# Designing a Minibinder Against a DUF669 Domain-Containing Protein

The target is a DUF669 domain-containing protein from the bacterium *Aerococcus christensenii*; the sequence shown may be only one domain of it. The binder is a minibinder of 89 residues. The structures are computed models, and every verdict on binding rests on calculated interface scores, not on laboratory measurement.

Target sequence: MATLSELVNKTLENFDPKKDKIATQNNGLPTGQYDVVVNGVAFHVYESGYECISVDLKVIGGDYDGQHEFINWNVDPEYTTKSGEKFSEKYKGLFDKAIRTVLKFACVTEIDINSLNWTDQVELAESLQPAKGKQFVLSVTKEPNKNGKIYPDYEFISYDDEVPF

Starting design: MSEEEIEEMAEEIRQFMQNIPQNMSANASKDGILTLSSQYLDEDGDEVVQSFSIKFKSQEAAQRVLDKAVDAMRGGDLFEVAEILLEAQ

Predicted complex (target, then binder):
């Protein structure tokens, strides 16, 4: 049984009492499946100079109706972290997954994957714009990893995948 | 609503978005609380959760503001986002 001191120390690992609001426990959708609509796809440049693609998914119906879930992807193999390490090397699993996720997203939103422009993230985001307004099932899985950290895992499921064969 | 209040809110939003999120979510609770939450990787590769919340009069009010604010955030104008959030309170 964890002591109160141990529970508090665990909370402080990812909670800053000077910056964070008390009601911060609702980080995203819980494990489940959700009908979503693509509200937008955008290329973002953060103030730090970091560049990514962001997808805004809005939940339709159910207990989470109206909630926006944003999924960010970085597919720039040359991006270097503040520590001087390439993101594609240090976070190789996340980088490889981002590429697969873009491909699955294109399929579920009925974009011809051969029409995607992989020149850079700006061109890729523009080739993904036809996804706006498309609907699909977002599957969310939140399970602790080996270190007890919870990483949300997303899958995109086409309604056509439920067609009998 | 003064320009100073708008600039302060825009700076708070900018600081929230300064960390590079893996994902982000936004909701409007039944109590009328608009919450932006993000999850990002720190220097050690550990996931960190951060949030920003504003209270409105009702869930319906919070939801209308949320939908409008996320569209403005997609356009990249944090000053417009701050105006939206402050004018709706």
């Amino acid at each position: 049984m964890a002591t109160l001191s141990e529970l508090v120390n665990k909370t402080l690992e990812n909670f800053d009492p000077k910056k964070d609001k008390i009601a911060t426990q609702n980080n995203g959708l819980p494990t489940g499946q959700y009908d979503v609509v693509v509200n937008g796809v955008a290329f973002h440049v953060y103030e730090s100079g970091y560049e990514c693609i962001s997808v805004d998914l809005k939940v339709i119906g159910g207990d989470y109706d109206g909630q926006h879930e944003f999924i960010n992807w970085n597919v720039d193999p040359e991006y270097t972290t503040k520590s001087g390490e390439k993101f594609s090397e240090k976070y190789k699993g996340l980088f490889d997954k981002a590429i697969r996720t873009v491909l699955k997203f294109a399929c579920v939103t009925e974009i011809d994957i051969n029409s995607l422009n992989w020149t850079d993230q700006v061109e890729l985001a523009e080739s993904l714009q036809p996804a706006k307004g498309k609907q699909f099932v977002l599957s969310v899985t939140k399970e602790p990893n080996k270190n007890g950290k919870i990483y949300p895992d997303y899958e995109f499921i086409s309604y056509d995948d439920e067609v009998p064969f | 609503m003064s320009e100073e209040e708008i600039e302060e809110m825009a700076e708070e939003i900018r600081q929230f978005m300064q960390n590079i999120p893996q994902n982000m979510s936004a909701n409007a609770s039944k109590d009328g609380i608009l919450t932006l939450s993000s999850q990002y990787l720190d220097e050690d590769g550990d996931e960190v959760v951060q949030s920003f919340s504003i209270k409105f009069k009702s869930q319906e009010a919070a939801q209308r503001v949320l939908d409008k604010a996320v569209d403005a955030m997609r356009g990249g104008d944090l000053f417009e986002v701050a105006e939206i959030l402050l004018e709706a309170q």

The site on the target is mixed in character. Strand residues such as Val41, Ala42, Tyr46 and Phe70 offer nonpolar and aromatic surface, and Phe87 and Leu94 add more from a helix. Charged residues, including Asp56 and Lys58, lie among them. In the starting model, the binder's first strand runs along target residues His68 to Asn72 through backbone hydrogen bonds, while its second helix covers His68, Phe70 and the nearby charges.

Each round below substitutes one or two binder residues in the best design so far, called the parent.

## 1. Leu66Gly

Substituting Leu66 with glycine, in the binder's second helix, is predicted to diminish binding severely, so the parent stays. In the parent, Leu66 packs against target His68. The variant has no dependable modelled placement, so its new contacts cannot be read. Glycine has no side chain to fill the space leucine occupied, which probably contributes to the loss.

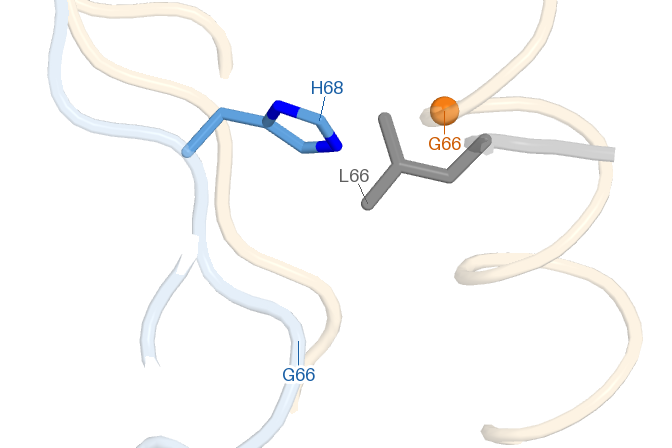
Close-up of Leu66Gly, with the old side chain in gray, the new residue in orange and target residues Gly66 and His68 in blue. Throughout, dashed lines are the polar contacts of just the one model drawn; the discussion ignores those that don't recur across predictions.

## 2. Asp67Trp

The next substitution replaces Asp67, one position along the same helix, with tryptophan. It is predicted to diminish binding severely, and the parent is kept. Asp67 forms a salt bridge with target Lys58 and a hydrogen bond to target His68. Tryptophan is bulky and uncharged, so it cannot replace the salt bridge, a likely part of the cost. The model does not settle on a placement for it.

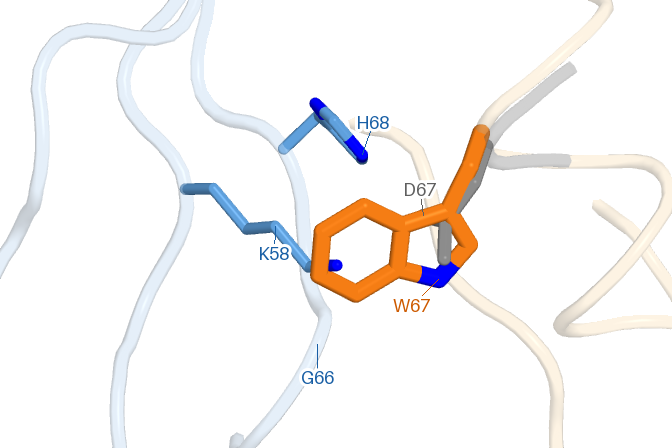
Close-up of Asp67Trp, laid onto the earlier design's pose, with target residues Lys58, Gly66 and His68.

## 3. Ala26Lys/Asn27Gln

This round makes two neighboring substitutions in the first strand, Ala26Lys and Asn27Gln. Together they are predicted to diminish binding severely, and the parent remains in place. Ala26 shares a backbone-to-backbone hydrogen bond with target His68, and Asn27 packs against target Gln67. Neither new residue has a reliable modelled position. A long, charged lysine may be hard to fit where alanine was, but the pair was tested together, so the blame cannot be divided.

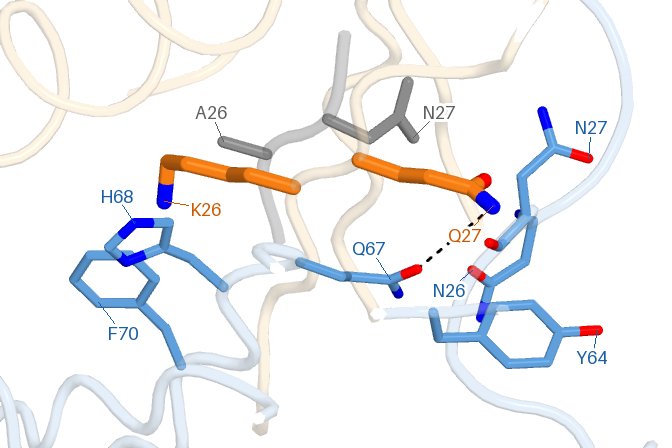
Close-up of Ala26Lys/Asn27Gln, with target residues Asn26, Asn27, Tyr64, Gln67, His68 and Phe70.

## 4. Ser53Glu

Ser53, in the third strand, becomes glutamate. The substitution is predicted to leave binding about the same, so the parent is not replaced. Neither serine nor glutamate holds a lasting contact with the target. The modelled pose does shift, and the salt bridge between binder Arg14 and target Glu47 disappears. The contacts do not show what offsets that loss.

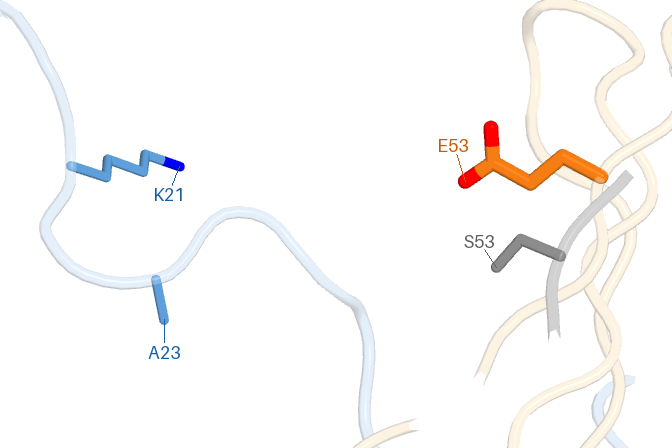
Close-up of Ser53Glu, with target residues Lys21 and Ala23.

## 5. Asp71Gln

With glutamine in place of Asp71, in the second helix, the design is predicted to bind less well, a plain loss that leaves the parent standing. Asp71 hydrogen-bonds to target Asn39 but also lies near target Asp56, which carries the same negative charge. Glutamine removes that repulsion, yet the prediction worsens. The aspartate's contact with Asn39 may therefore be worth more than relief from the nearby charge, although the variant's own contacts are not resolved.

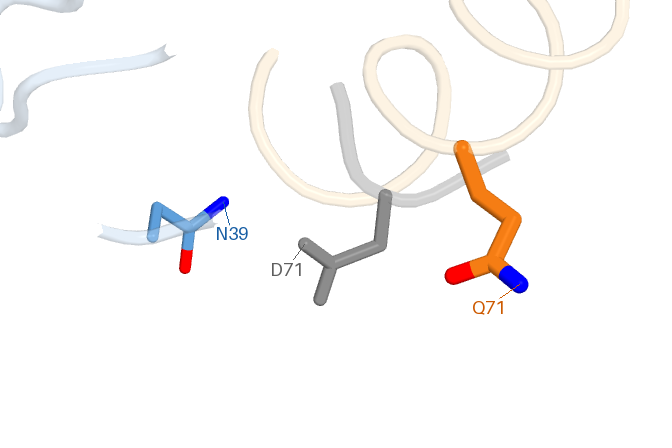
Close-up of Asp71Gln, with target residue Asn39.

## 6. Asn27Arg/Arg74Met

Asn27Arg in the first strand and Arg74Met in the second helix are made together. The pair is predicted to boost binding plainly, and the double variant becomes the new parent. Asn27 packed only against target Gln67; Arg27 packs against target Tyr64 and Gln67 and hydrogen-bonds to Gln67. Arg74 had a salt bridge with target Asp56 but also sat near the like-charged target Lys132. Met74 gives up the salt bridge and packs against target Val41, Ala42, Ser54, Asp56 and Phe70. Nonpolar methionine plausibly suits this largely nonpolar patch, though the gain belongs to the pair and cannot be assigned to either change.

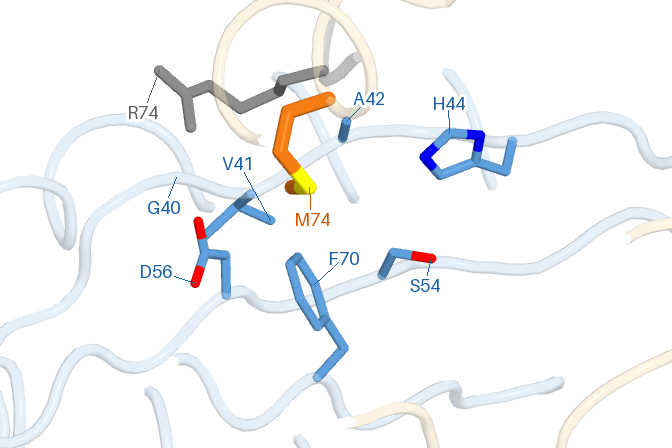
Close-up of Arg74Met, with target residues Gly40, Val41, Ala42, His44, Ser54, Asp56 and Phe70.

## 7. Asp67Trp

Tryptophan at position 67 is now tested in the new parent. It is again predicted to diminish binding severely, and the parent is retained. Asp67 still bridges to target Lys58 and hydrogen-bonds to target His68, and the tryptophan again lacks a trustworthy placement. The changes at positions 27 and 74 have not made this site tolerant, which fits the view that a negative charge is useful opposite Lys58.

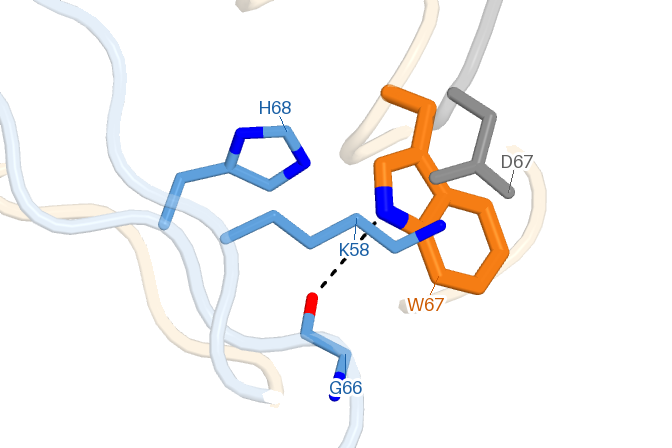
Close-up of Asp67Trp in the newer parent, with target residues Lys58, Gly66 and His68.

## 8. Ala26Thr

Ala26 in the first strand is replaced by threonine, this time with no other change. Binding is predicted to diminish severely, and the parent carries on. Alanine's listed contact is the backbone hydrogen bond with target His68; threonine has no settled modelled pose. Threonine is only modestly larger than alanine, so the result suggests that there is little room for extra bulk here.

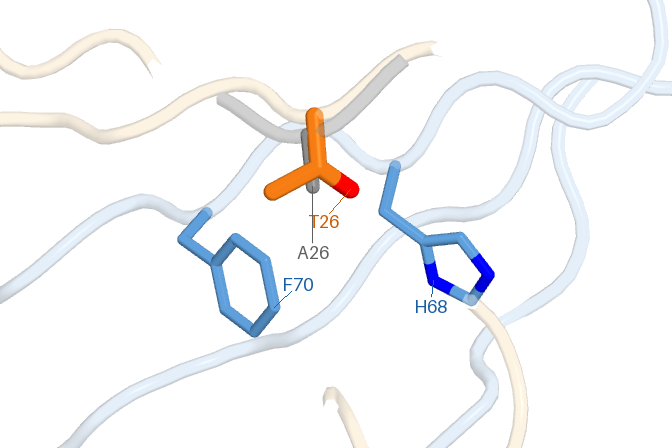
Close-up of Ala26Thr, with target residues His68 and Phe70.

## 9. Gln22Glu

Glutamate replaces Gln22, also in the first strand, and predicted binding stays about level. The parent is unchanged. Gln22 pairs with target Asn72 through a backbone-to-backbone hydrogen bond. In the variant that bond is no longer seen, and Glu22 packs against target Tyr151 instead. One contact may roughly compensate for the other.

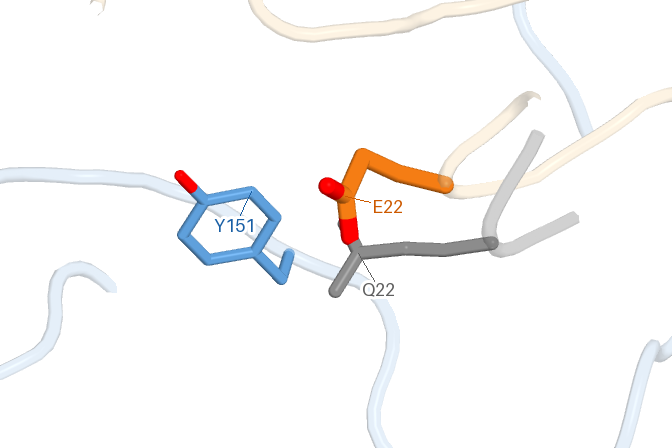
Close-up of Gln22Glu, with target residue Tyr151.

## 10. Leu66Phe

At position 66 of the second helix, leucine gives way to phenylalanine. The substitution is predicted to diminish binding severely, so the parent stays. Leu66 packs against target His68, whereas Phe66 has no dependable placement. Phenylalanine is nonpolar like leucine, so polarity does not account for the loss; its larger ring may simply be too big for the space.

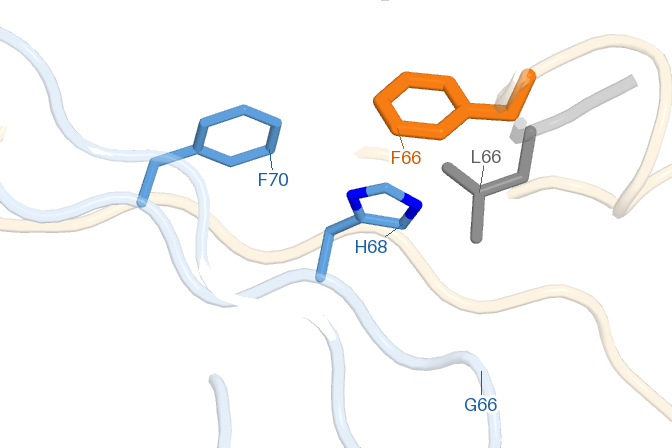
Close-up of Leu66Phe, with target residues Gly66, His68 and Phe70.

## 11. Leu66Lys

The same leucine is now exchanged for lysine. Again binding is predicted to diminish severely, and the parent is not displaced. Lysine puts a positive charge where a nonpolar side chain had packed against target His68, and its pose is unresolved. Alongside the glycine and phenylalanine results, this suggests a position that needs a nonpolar side chain of about leucine's size.

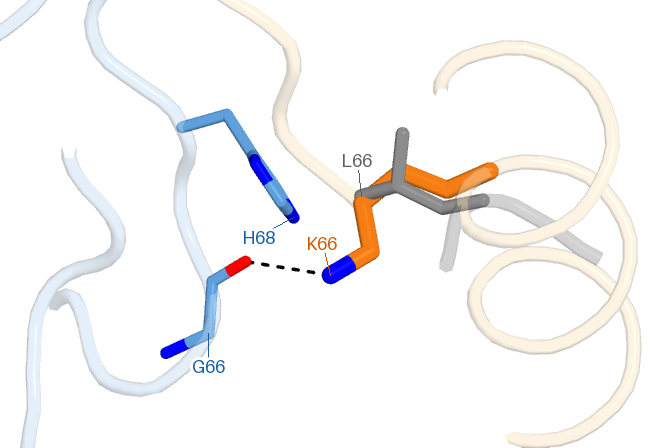
Close-up of Leu66Lys, with target residues Gly66 and His68.

## 12. Gln22Leu

Leucine takes the place of Gln22 in the first strand. This is predicted to boost binding by a large margin, and the variant becomes the parent. Leu22 keeps the backbone-to-backbone hydrogen bond with target Asn72. The new contacts appear at its neighbors: the backbone of binder Asn19 hydrogen-bonds to target Ser48, and binder Ile20 packs against target Phe87 and Tyr91. A nonpolar residue may suit this region better than glutamine or glutamate, but Leu22's own contacts do not explain the size of the gain.

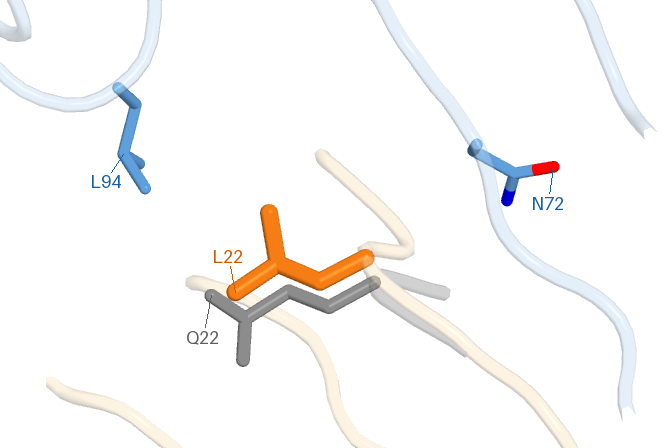
Close-up of Gln22Leu, with target residues Asn72 and Leu94.

## 13. Glu43Lys

Glu43, in a loop, is swapped for lysine, reversing its charge. Predicted binding is about unchanged, and the parent is kept. Glu43 forms a salt bridge with target Lys82; Lys43 loses it and makes only a faint contact with target Lys90. Losing a salt bridge might be expected to cost something, so this one probably contributes little.

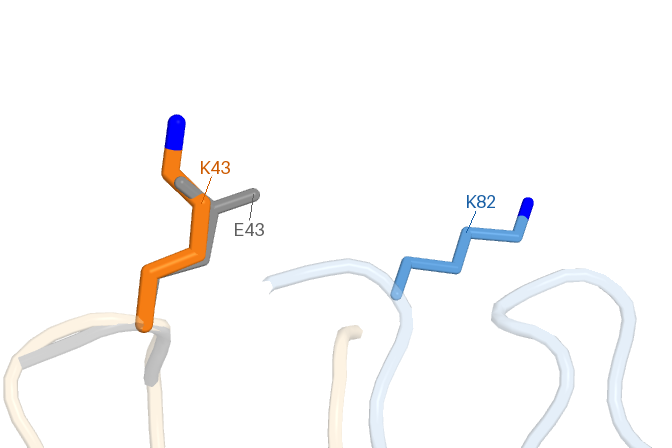
Close-up of Glu43Lys, with target residue Lys82.

## 14. Arg27Ser/Gln63Leu

Two substitutions come together here: Arg27Ser in the first strand and Gln63Leu in the second helix. The pair is predicted to diminish binding severely, and the parent holds. Arg27's side chain hydrogen-bonds to the backbone of target Asp63 and packs against target Tyr64 and Gln67; Ser27 keeps only the packing on Gln67. Gln63's side chain hydrogen-bonds to the backbone of target Gly66, while Leu63 has no steady contact. Binder Leu22 gains packing on target Leu94, but the backbone hydrogen bonds from Asn19 and Pro21 to the target vanish. Lost polar contacts are a reasonable explanation, though the two changes cannot be separated.

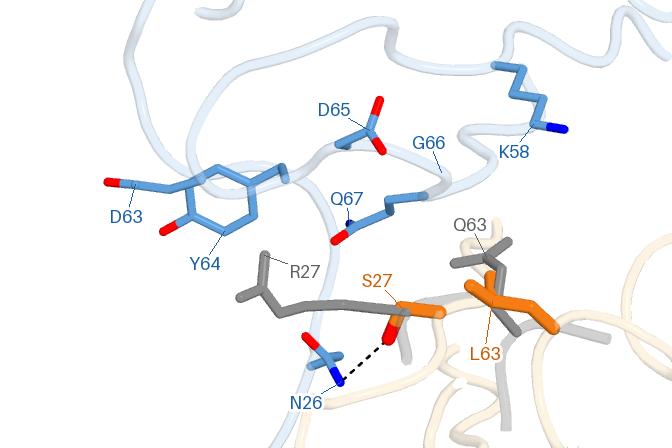
Close-up of Arg27Ser/Gln63Leu, with target residues Asn26, Lys58, Asp63, Tyr64, Asp65, Gly66 and Gln67.

## 15. Met73Leu

Met73, in the second helix, becomes leucine. The change is predicted to leave binding about the same, and the parent does not change. Met73 makes only slight contact with target His44. Leu73 packs against target Phe70, and binder Glu47 gains a hydrogen bond to target Asn145. The contacts do not show why these additions bring no predicted benefit.

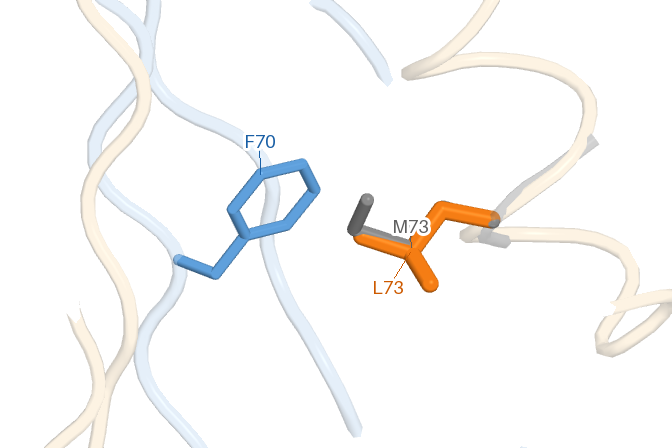
Close-up of Met73Leu, with target residue Phe70.

## 16. Met73His

Histidine now replaces Met73. It is predicted to boost binding plainly, and the variant is carried forward. His73 packs against target His44, Tyr46 and Phe70, and its backbone hydrogen-bonds to His44. Leucine also reached Phe70, so that contact alone seems insufficient; an aromatic side chain among aromatic neighbors may be the better match.

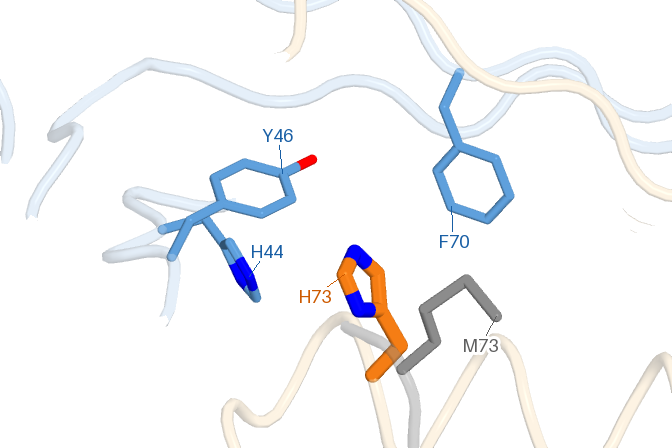
Close-up of Met73His, with target residues His44, Tyr46 and Phe70.

## The Final Design

The Met73His variant is the best design overall. It differs from the start by Gln22Leu, Asn27Arg, Met73His and Arg74Met, and is predicted to bind much more strongly.

Final design: MSEEEIEEMAEEIRQFMQNIPLNMSARASKDGILTLSSQYLDEDGDEVVQSFSIKFKSQEAAQRVLDKAVDAHMGGDLFEVAEILLEAQ

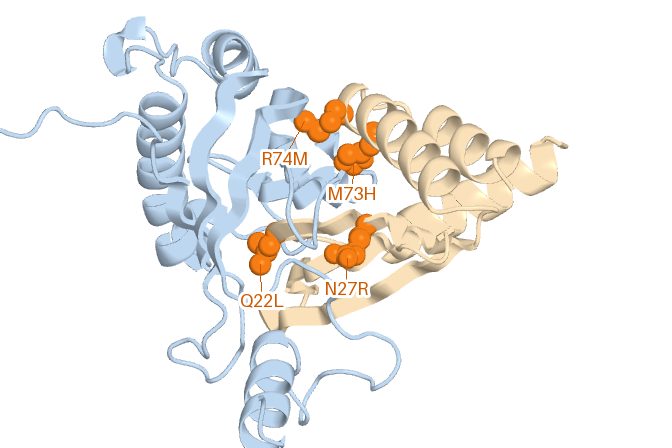
The whole final complex, with the target in pale blue, the binder in pale orange and the side chains that differ from the start as orange spheres.

## What This Target Wants from a Binder

The predictions favor a first strand that keeps its backbone pairing with target His68, Phe70 and Asn72. Within it, position 26 should stay small: threonine alone fails, and lysine fails alongside a second change. Position 22 favors leucine, with glutamine and glutamate about equal behind it. Arginine looks promising at position 27, near target Asp63, Tyr64 and Gln67, but it was only ever gained or lost together with another substitution.

The second helix carries much of the rest. Position 66 favors leucine over glycine, phenylalanine and lysine. Position 67 favors aspartate, facing target Lys58, over tryptophan, and position 71 favors aspartate over glutamine, despite target Asp56 nearby. Position 73 favors histidine, beside target His44, Tyr46 and Phe70. Methionine at 74 and glutamine at 63 look suitable, but each was tested only as part of a pair.

Positions 43 and 53 appear tolerant of the single changes tried. The predictions advise against adding bulk at position 26, changing the size or polarity of the side chain at 66, or giving up the charge at 67.